Reshaping a minibinder against the ADP-ribose pyrophosphatase YjhB

Our target is YjhB, a NUDIX-family ADP-ribose pyrophosphatase from Chloroflexota.

Here is the target sequence: MTSLLVRLWRRLKIGPLQWYLLWLTHSTFLIGVSGVILNEQEQVLLLRHRFWKPGSWGLPGGYMEAGEALDEALIRELKEETGYTIAVERLLRMVSGYKLRVEVTFLARLVGGELHLDSREVLEARFFAPDELPAGLLRSHRHLIEQVVQDPQAGPFLARSRSVQ

And here is the starting binder: SDELTKLDEYQIGSLTVIVYIDDDGNIEVHVFNKDGKLVAMVTVETDGGKKTYIIDFSPDATKADSSEVAYYAMAIFAIAKEYADAQ

This is the structural model for those sequences.
Amino acid sequence: MTSLLVRLWRRLKIGPLQWYLLWLTHSTFLIGVSGVILNEQEQVLLLRHRFWKPGSWGLPGGYMEAGEALDEALIRELKEETGYTIAVERLLRMVSGYKLRVEVTFLARLVGGELHLDSREVLEARFFAPDELPAGLLRSHRHLIEQVVQDPQAGPFLARSRSVQ
Amino acid sequence: SDELTKLDEYQIGSLTVIVYIDDDGNIEVHVFNKDGKLVAMVTVETDGGKKTYIIDFSPDATKADSSEVAYYAMAIFAIAKEYADAQ
């Protein structure tokens, strides 16, 4: 009986139903995308956001929508939030262990556009020199920026005087 | 924490994934491409007893390398979690 039902399931062209059943029976997570966005002066774009703790700064980003690639999501979010156009350069970091999301962070370059804030969500967007990052910047974002921009070989990829046993 | 001890090794696609532990009991996972180049590292952060798992991509990794690491990221995270939980 079970083997027959599985064979019938595979033969039925009910792909949308199969995806719906998987969706109902598995946990879902948001895919957050963020970017370390550099201008020609190697300054980093940071935002203050209406729904963040007052006085805090952070990397720009948002959530992936259905049917987007991860880099497309970041490009769209930057355009929507700031009016800026960016070129995604490479993956920097993926983070797991959050209850409701996985986060993906890219390195990207400012390539165009003019600042036009979506004032409902973004209070301020500003470029900062890496050695002048604001005090209200989230610690994890500060560490990532310092590692990537000031010394890209530092941190976990720096060759250490370590013995492997 | 100046010494790494190898705990295990996995082959995932073309990647070689090696699990290390340092002198302080922290897990560190190194990801190598088919040519033996380190292309990503996984570390574990603890905040308030909750662990998060972080893949950092090497600036020297090609787009193909980074794409393969991202493709297998969930397996790589699961490996890191298994060994972190055992500590």

Every structure and every effect on binding here is a computed guess, presumably a reasonable one, and none has been measured.

We begin on the binder's fifth strand with T52I, Y53F and I55M. Thr52 rests against the target's Gly97 and Tyr98, while Tyr53 and Ile55 form backbone hydrogen bonds with its Ser96 and Met94. The variant's engagement with the target likely remains steady, so the starting design stays as our reference, the best so far. Ile52 now meets target Val95 and Tyr98, and Met55 leans on Met94, though polar links to Arg160 and Gln153 disappear elsewhere. The backbone bonds survive, as strand pairing can with many different side chains.

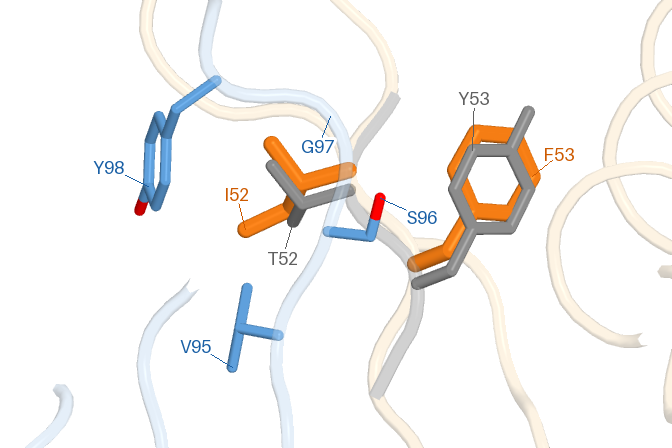
T52I and Y53F beside target Val95 through Tyr98, with old side chains gray, new ones orange and target residues blue. Each close-up shows one of several predicted models, with close polar atoms joined by dashes; only those that persist from model to model count as bonds in the text.

Round two tries L38D, Y53H and I55K. Leu38, in a binder loop, touches target Phe157, and the other two pair with the target's strand. This variant is predicted to be a far weaker binder than the reference. It cannot be placed reliably on the target, so we have no new contacts to read. Putting charges near the nonpolar Phe157 and Met94 is a plausible cause.

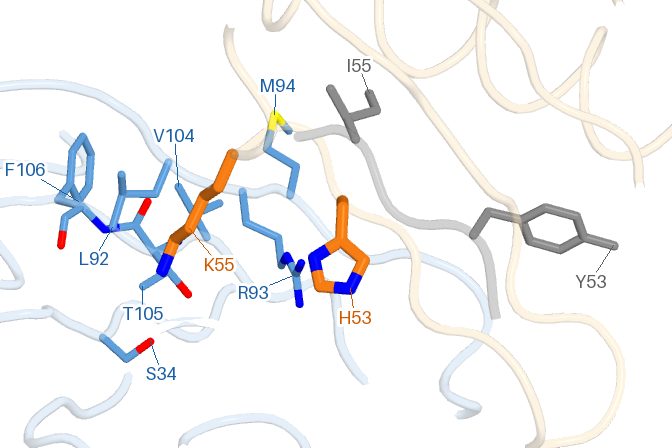
I55K and Y53H, laid onto the reference pose, near target Leu92, Arg93 and Met94.

Next come M41I, K50D and I55M. Met41, on the binder's fourth strand, touches target Phe157. On the fifth, Lys50 has no lasting partner and Ile55 pairs with target Met94. On this prediction, the changes would make binding stronger, and they enter the reference. Ile41 reaches both Phe157 and Arg160 of the target, while Asp50 stays free and Met55 keeps the backbone bond. A branched hydrophobic residue may fit that target helix better, but we cannot separate the three changes.

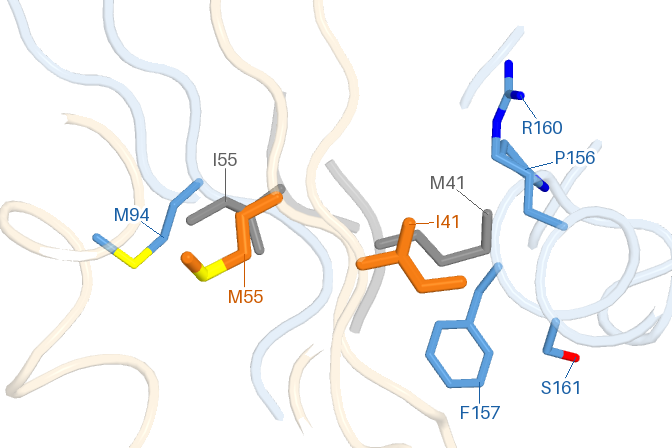
M41I and I55M with target Met94, Phe157 and Arg160.

Round four brings H30F, V39L and A75E. His30, on the third strand, grazes target Arg160; Val39, on the fourth, grazes Phe157; and Ala75, in the binder's helix, has no regular contact. Introducing these changes raises the predicted affinity, and we carry all three forward. Phe30 lies against target Arg160 and Val164, while the other two positions engage no more than before. The larger nonpolar ring may be what helps, though it is not tested alone.

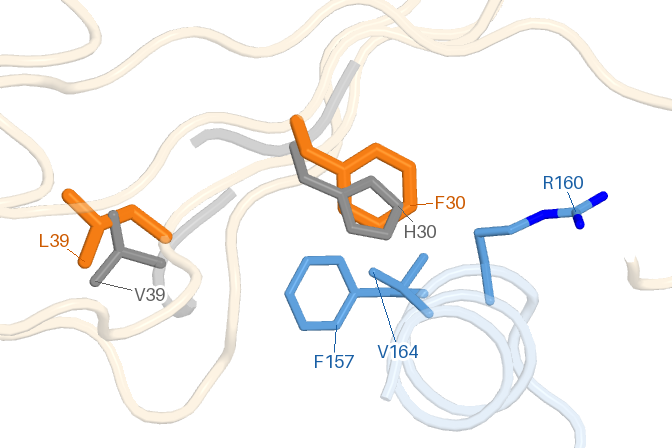
H30F and V39L with target Phe157, Arg160 and Val164.

Now we take T52I and Y53F with A61G. Thr52 touches target Tyr98, Tyr53 pairs with Ser96, and Ala61 sits in a binder loop without a steady partner. Against the reference, this set is predicted to leave a much poorer binder. The binder shifts on the target: Ile52 covers Val95, Gly97 and Tyr98, and Gly61 brushes Arg90 and Pro152, but binder Ala73 leaves Met94. Since the first two changes are tolerated in round one, I suspect that glycine loosens the loop.

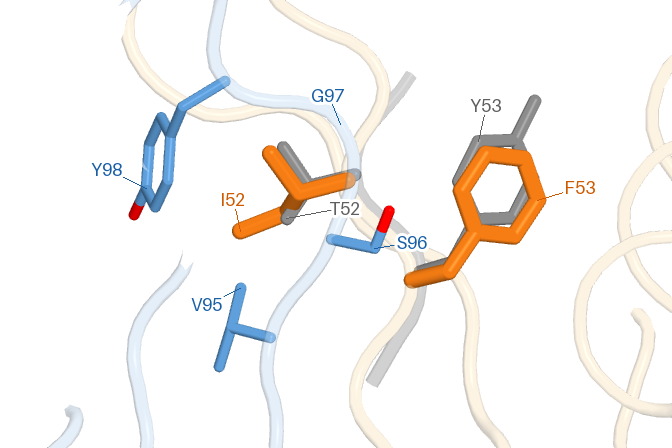
T52I and Y53F with target Val95, Ser96, Gly97 and Tyr98.

Round six combines T52I with A70L and M74F. Thr52 touches target Tyr98. From the binder's helix, Ala70 only skims target Leu91 and Met94, and Met74 skims Ser96 and Val102. The predicted bottom line is improved binding, and this becomes the reference. Leu70 and Phe74 both settle on target Met94, with Phe74 also reaching Val102, although binder Phe57 gives up its Met94 contact. Ile52 spans target Val95, Gly97 and Tyr98, and binder Asp47 touches and hydrogen-bonds to Tyr98. Larger hydrophobic residues probably fill the space between helix and target sheet, since earlier sets with T52I bring no gain.

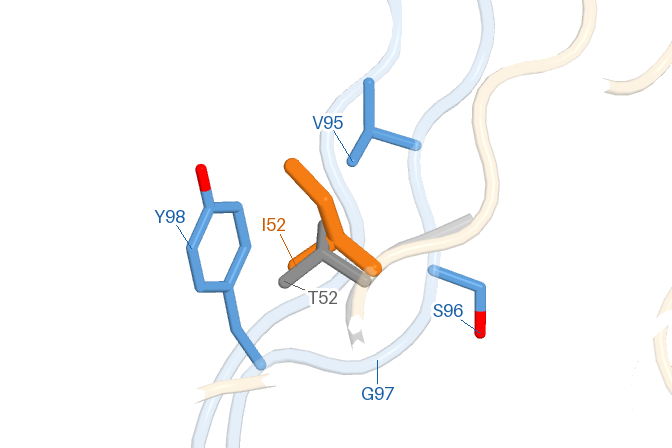
T52I alongside target Val95 through Tyr98.

Then we have I52P, S58V and L70M. Ile52 covers the patch around target Tyr98, the loop residue Ser58 touches target Phe157, and Leu70 sits on Met94. This variant's engagement likely fades sharply. Val58 keeps its partner and Met70 adds target Leu91, but Pro52 loses Gly97, binder Asp47 releases Tyr98, and binder Phe57 loses its backbone hydrogen bond to Arg90. Proline lacks a backbone NH and suits strands poorly, so it may distort the pairing edge.

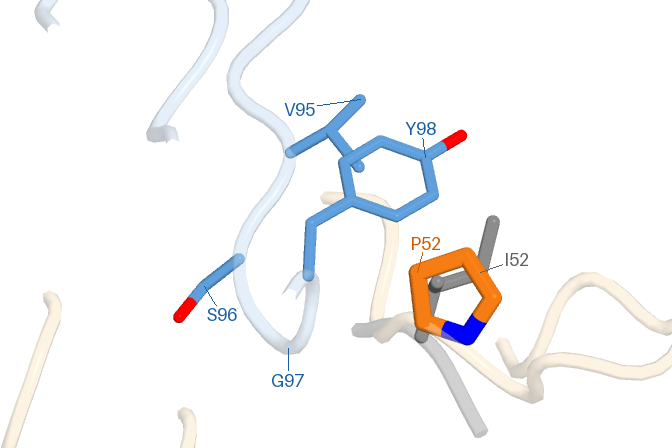
I52P alongside target Val95 through Tyr98.

Round eight makes K51R, Y53F and T62S. On the fifth strand, Lys51 brushes target Gly97 and Tyr53 pairs with Ser96, while Thr62, in a binder loop, has no lasting contact. The variant is modelled as an about equally effective binder, and the reference stays. Arg51 only grazes the target, Phe53 keeps the backbone bond, and Ser62 remains free. The hydroxyl of Tyr53 appears dispensable.

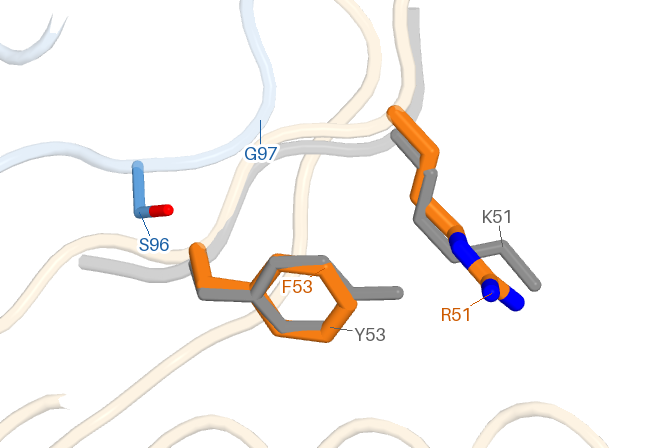
Y53F and K51R with target Ser96 and Gly97.

We move to I54M, D56E and F77Y. On the fifth strand, Ile54 lies against target Arg93 and Val95, and Asp56 forms a salt bridge with Arg93 while touching Pro156. From the helix, Phe77 covers target Met94 and Ser96. On this prediction, binding would be much weaker. Met54 keeps its partners, but Glu56 trades the salt bridge for a hydrogen bond to target His143. Tyr77 bonds to the backbone of target Met94, as binder Ala73 and Phe74 come away from that residue. The new hydrogen bonds apparently cannot repay the lost charge pair and packing.

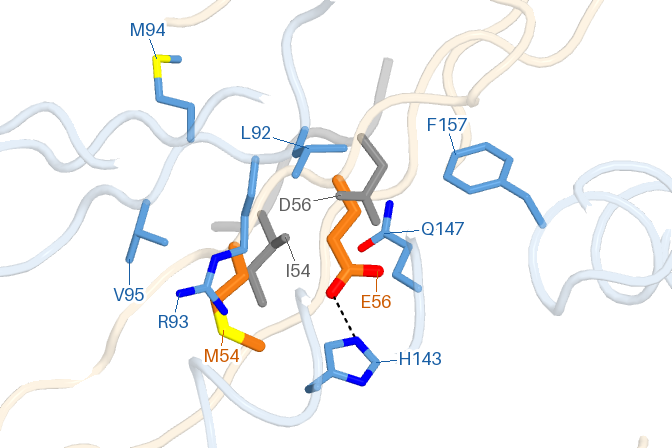
D56E and I54M with target Arg93, Val95 and His143.

Round ten tests D50N, K51R and I52S. Asp50 lightly brushes the target loop from Gly97 to Lys99, Lys51 grazes Gly97, and Ile52 covers Val95, Gly97 and Tyr98. Introducing these changes lowers the computed affinity. Arg51 behaves much like lysine, but Asn50 has no steady partner, Ser52 only skims the surface, and binder Asp47 loses target Tyr98. Serine is probably too small and polar for this patch.

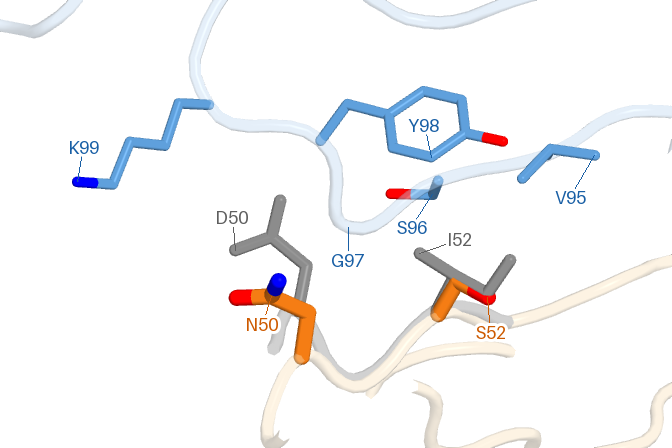
I52S and D50N with target Val95 through Lys99.

Now consider I41G, D50N and F74V. Ile41 touches target Phe157, Asp50 brushes the Tyr98 loop, and Phe74 rests on Met94 and Val102. Against the reference, we expect a far poorer binder. Gly41 hardly reaches Phe157, Asn50 and Val74 make no lasting contact, and the binder shifts, with its Ala73 leaving target Met94. Removing hydrophobic bulk at two separate sites probably takes away support for the paired strand.

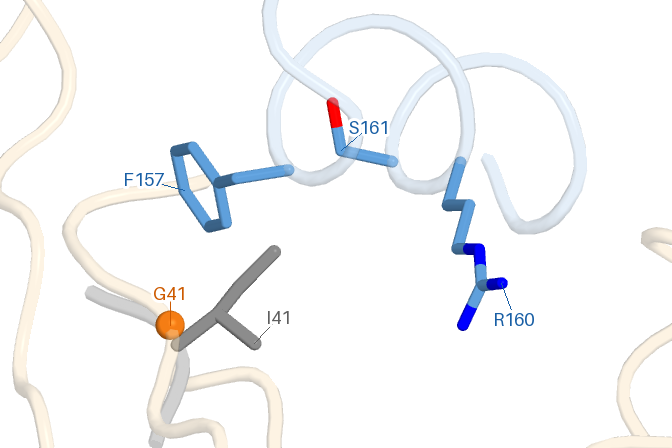
I41G with target Phe157, Arg160 and Ser161.

Round twelve introduces K51N, Y53Q and F57L. Lys51 grazes target Gly97 and Tyr53 pairs with Ser96. Phe57, further along that binder strand, lies across target Leu91, Leu92 and Arg93, with backbone hydrogen bonds to Arg90 and Leu92. The computed verdict is much poorer binding. Asn51 and Gln53 keep the old contacts, but Leu57 retains only the Leu91 contact and the Leu92 backbone bond. Losing the broad ring is the likeliest cause, although glutamine may also steady the strand less well.

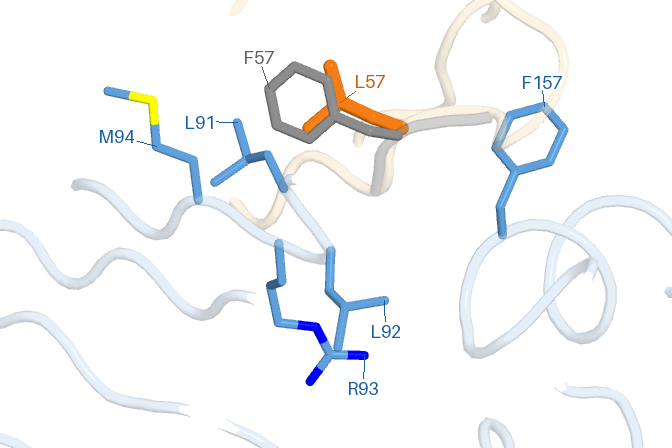
F57L with target Leu91 through Met94 and Phe157.

Next are D47G, D50F and D56L. Asp47, on the fourth strand, hydrogen-bonds to target Tyr98, Asp50 brushes the same loop, and Asp56 pairs with the charge of target Arg93. Engagement likely falls away steeply. No trustworthy arrangement of the complex emerges, so the reason is conjecture, but glycine and leucine cannot supply the side-chain hydrogen bond and salt bridge they replace.

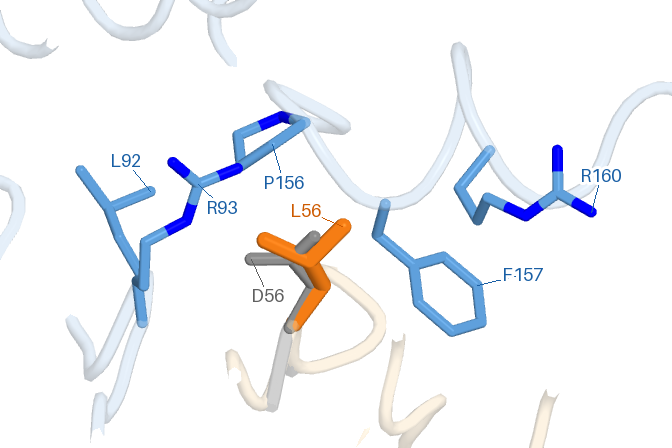
D56L, laid onto the reference pose, near target Arg93, Pro156 and Phe157.

Round fourteen takes E45D, D50N and I52S. Glu45, on the fourth strand, has no regular partner, while Asp50 skims the target's Tyr98 loop and Ile52 covers Val95, Gly97 and Tyr98. This variant is predicted to be a weaker binder than the reference. Asp45 and Asn50 hold nothing steadily, and Ser52 keeps only Tyr98, which binder Asp47 again releases. The echo of round ten points to the shared changes, D50N and I52S, without separating them.

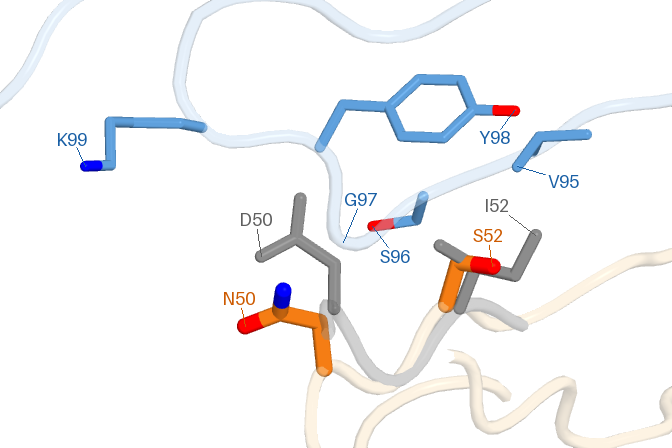
I52S and D50N beside target Val95, Gly97, Tyr98 and Lys99.

We turn to D50R, D56E and F57M. Asp50 grazes the target's Tyr98 loop, Asp56 bridges to Arg93, and Phe57 spans Arg90 through Arg93. On this prediction, the set would make binding weaker. Arg50 gains a hold on target Tyr98 and Lys99, but Glu56 again gives up the salt bridge, bonding to target His143 and Gln147, and Met57 loses Arg90 and Arg93. Glutamate has the same charge as aspartate but seems too long to make the same pair.

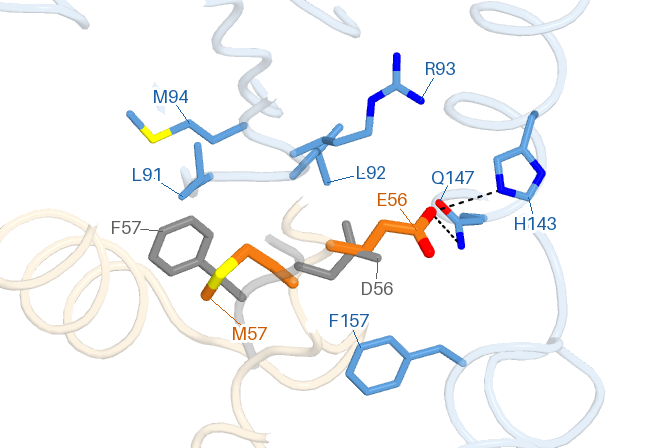
F57M and D56E with target Leu91, Leu92, Arg93, His143 and Gln147.

Round sixteen tries K51S, F57K and L70Y. Lys51 brushes target Gly97, Phe57 covers Leu91 through Arg93, and Leu70 rests on Met94. Introducing these changes greatly lowers the expected affinity, and the binder finds no dependable position from which to read contacts. Lysine would plausibly be unwelcome among the target's leucines and arginines, and tyrosine may crowd Met94.

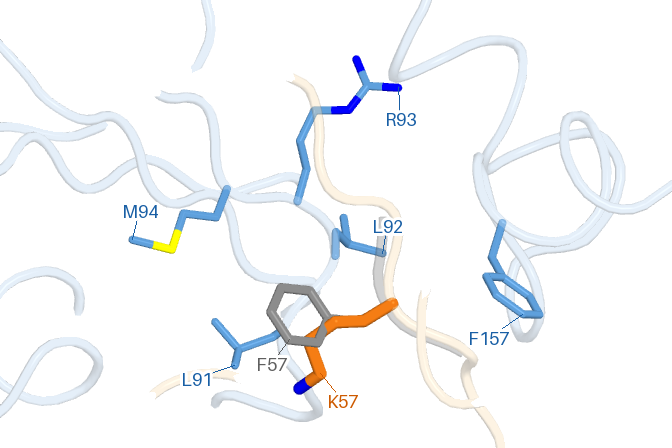
F57K, laid onto the reference pose, near target Leu91 through Met94.

The best design overall is therefore the one from round six, predicted to bind far better than the start, with a confidently modelled interface. It carries H30F, V39L, M41I, K50D, T52I, I55M, A70L, M74F and A75E.

Here is its sequence: SDELTKLDEYQIGSLTVIVYIDDDGNIEVFVFNKDGKLLAIVTVETDGGDKIYIMDFSPDATKADSSEVLYYAFEIFAIAKEYADAQ

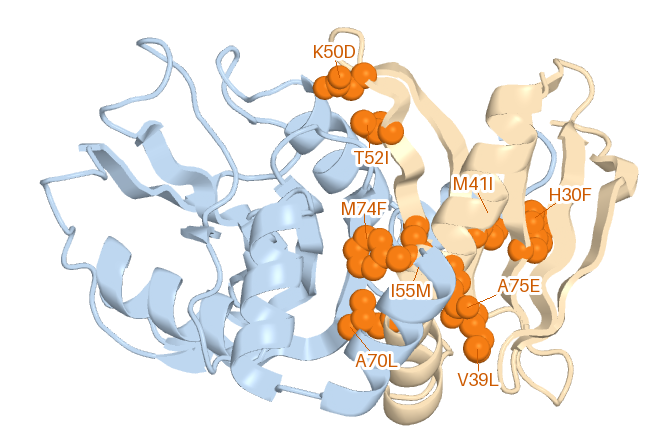
The whole final complex, with the target pale blue, the binder pale orange and side chains that differ from the start as orange spheres.

So what does this target want? The predictions favor a binder strand whose backbone at positions 53, 55 and 57 pairs with target Ser96, Met94 and Leu92. Position 53 accepts tyrosine or phenylalanine, and 55 accepts isoleucine or methionine. Along that strand, the favored side chains are isoleucines at 52 and 54 over target Val95, a short acidic aspartate at 56 for Arg93, and phenylalanine at 57 across Leu91 through Arg93.

Around the strand, they favor hydrophobic support: binder Leu70, Ala73, Phe74 and Phe77 gather on target Met94, and binder Leu38, Ile41 and Pro59 on target Phe157. Binder Asp47 adds a hydrogen bond to target Tyr98. The contacts of binder Phe30 come and go, so its role is less certain.

They disfavor proline or serine at 52, glycine at 61, shrinking 41 or 74, replacing Asp56 or Phe57, and putting charges at 38 or 55. Each of those warnings is inferred from changes made in groups, but together they favor keeping the strand paired, the salt bridge intact and the hydrophobic patches covered.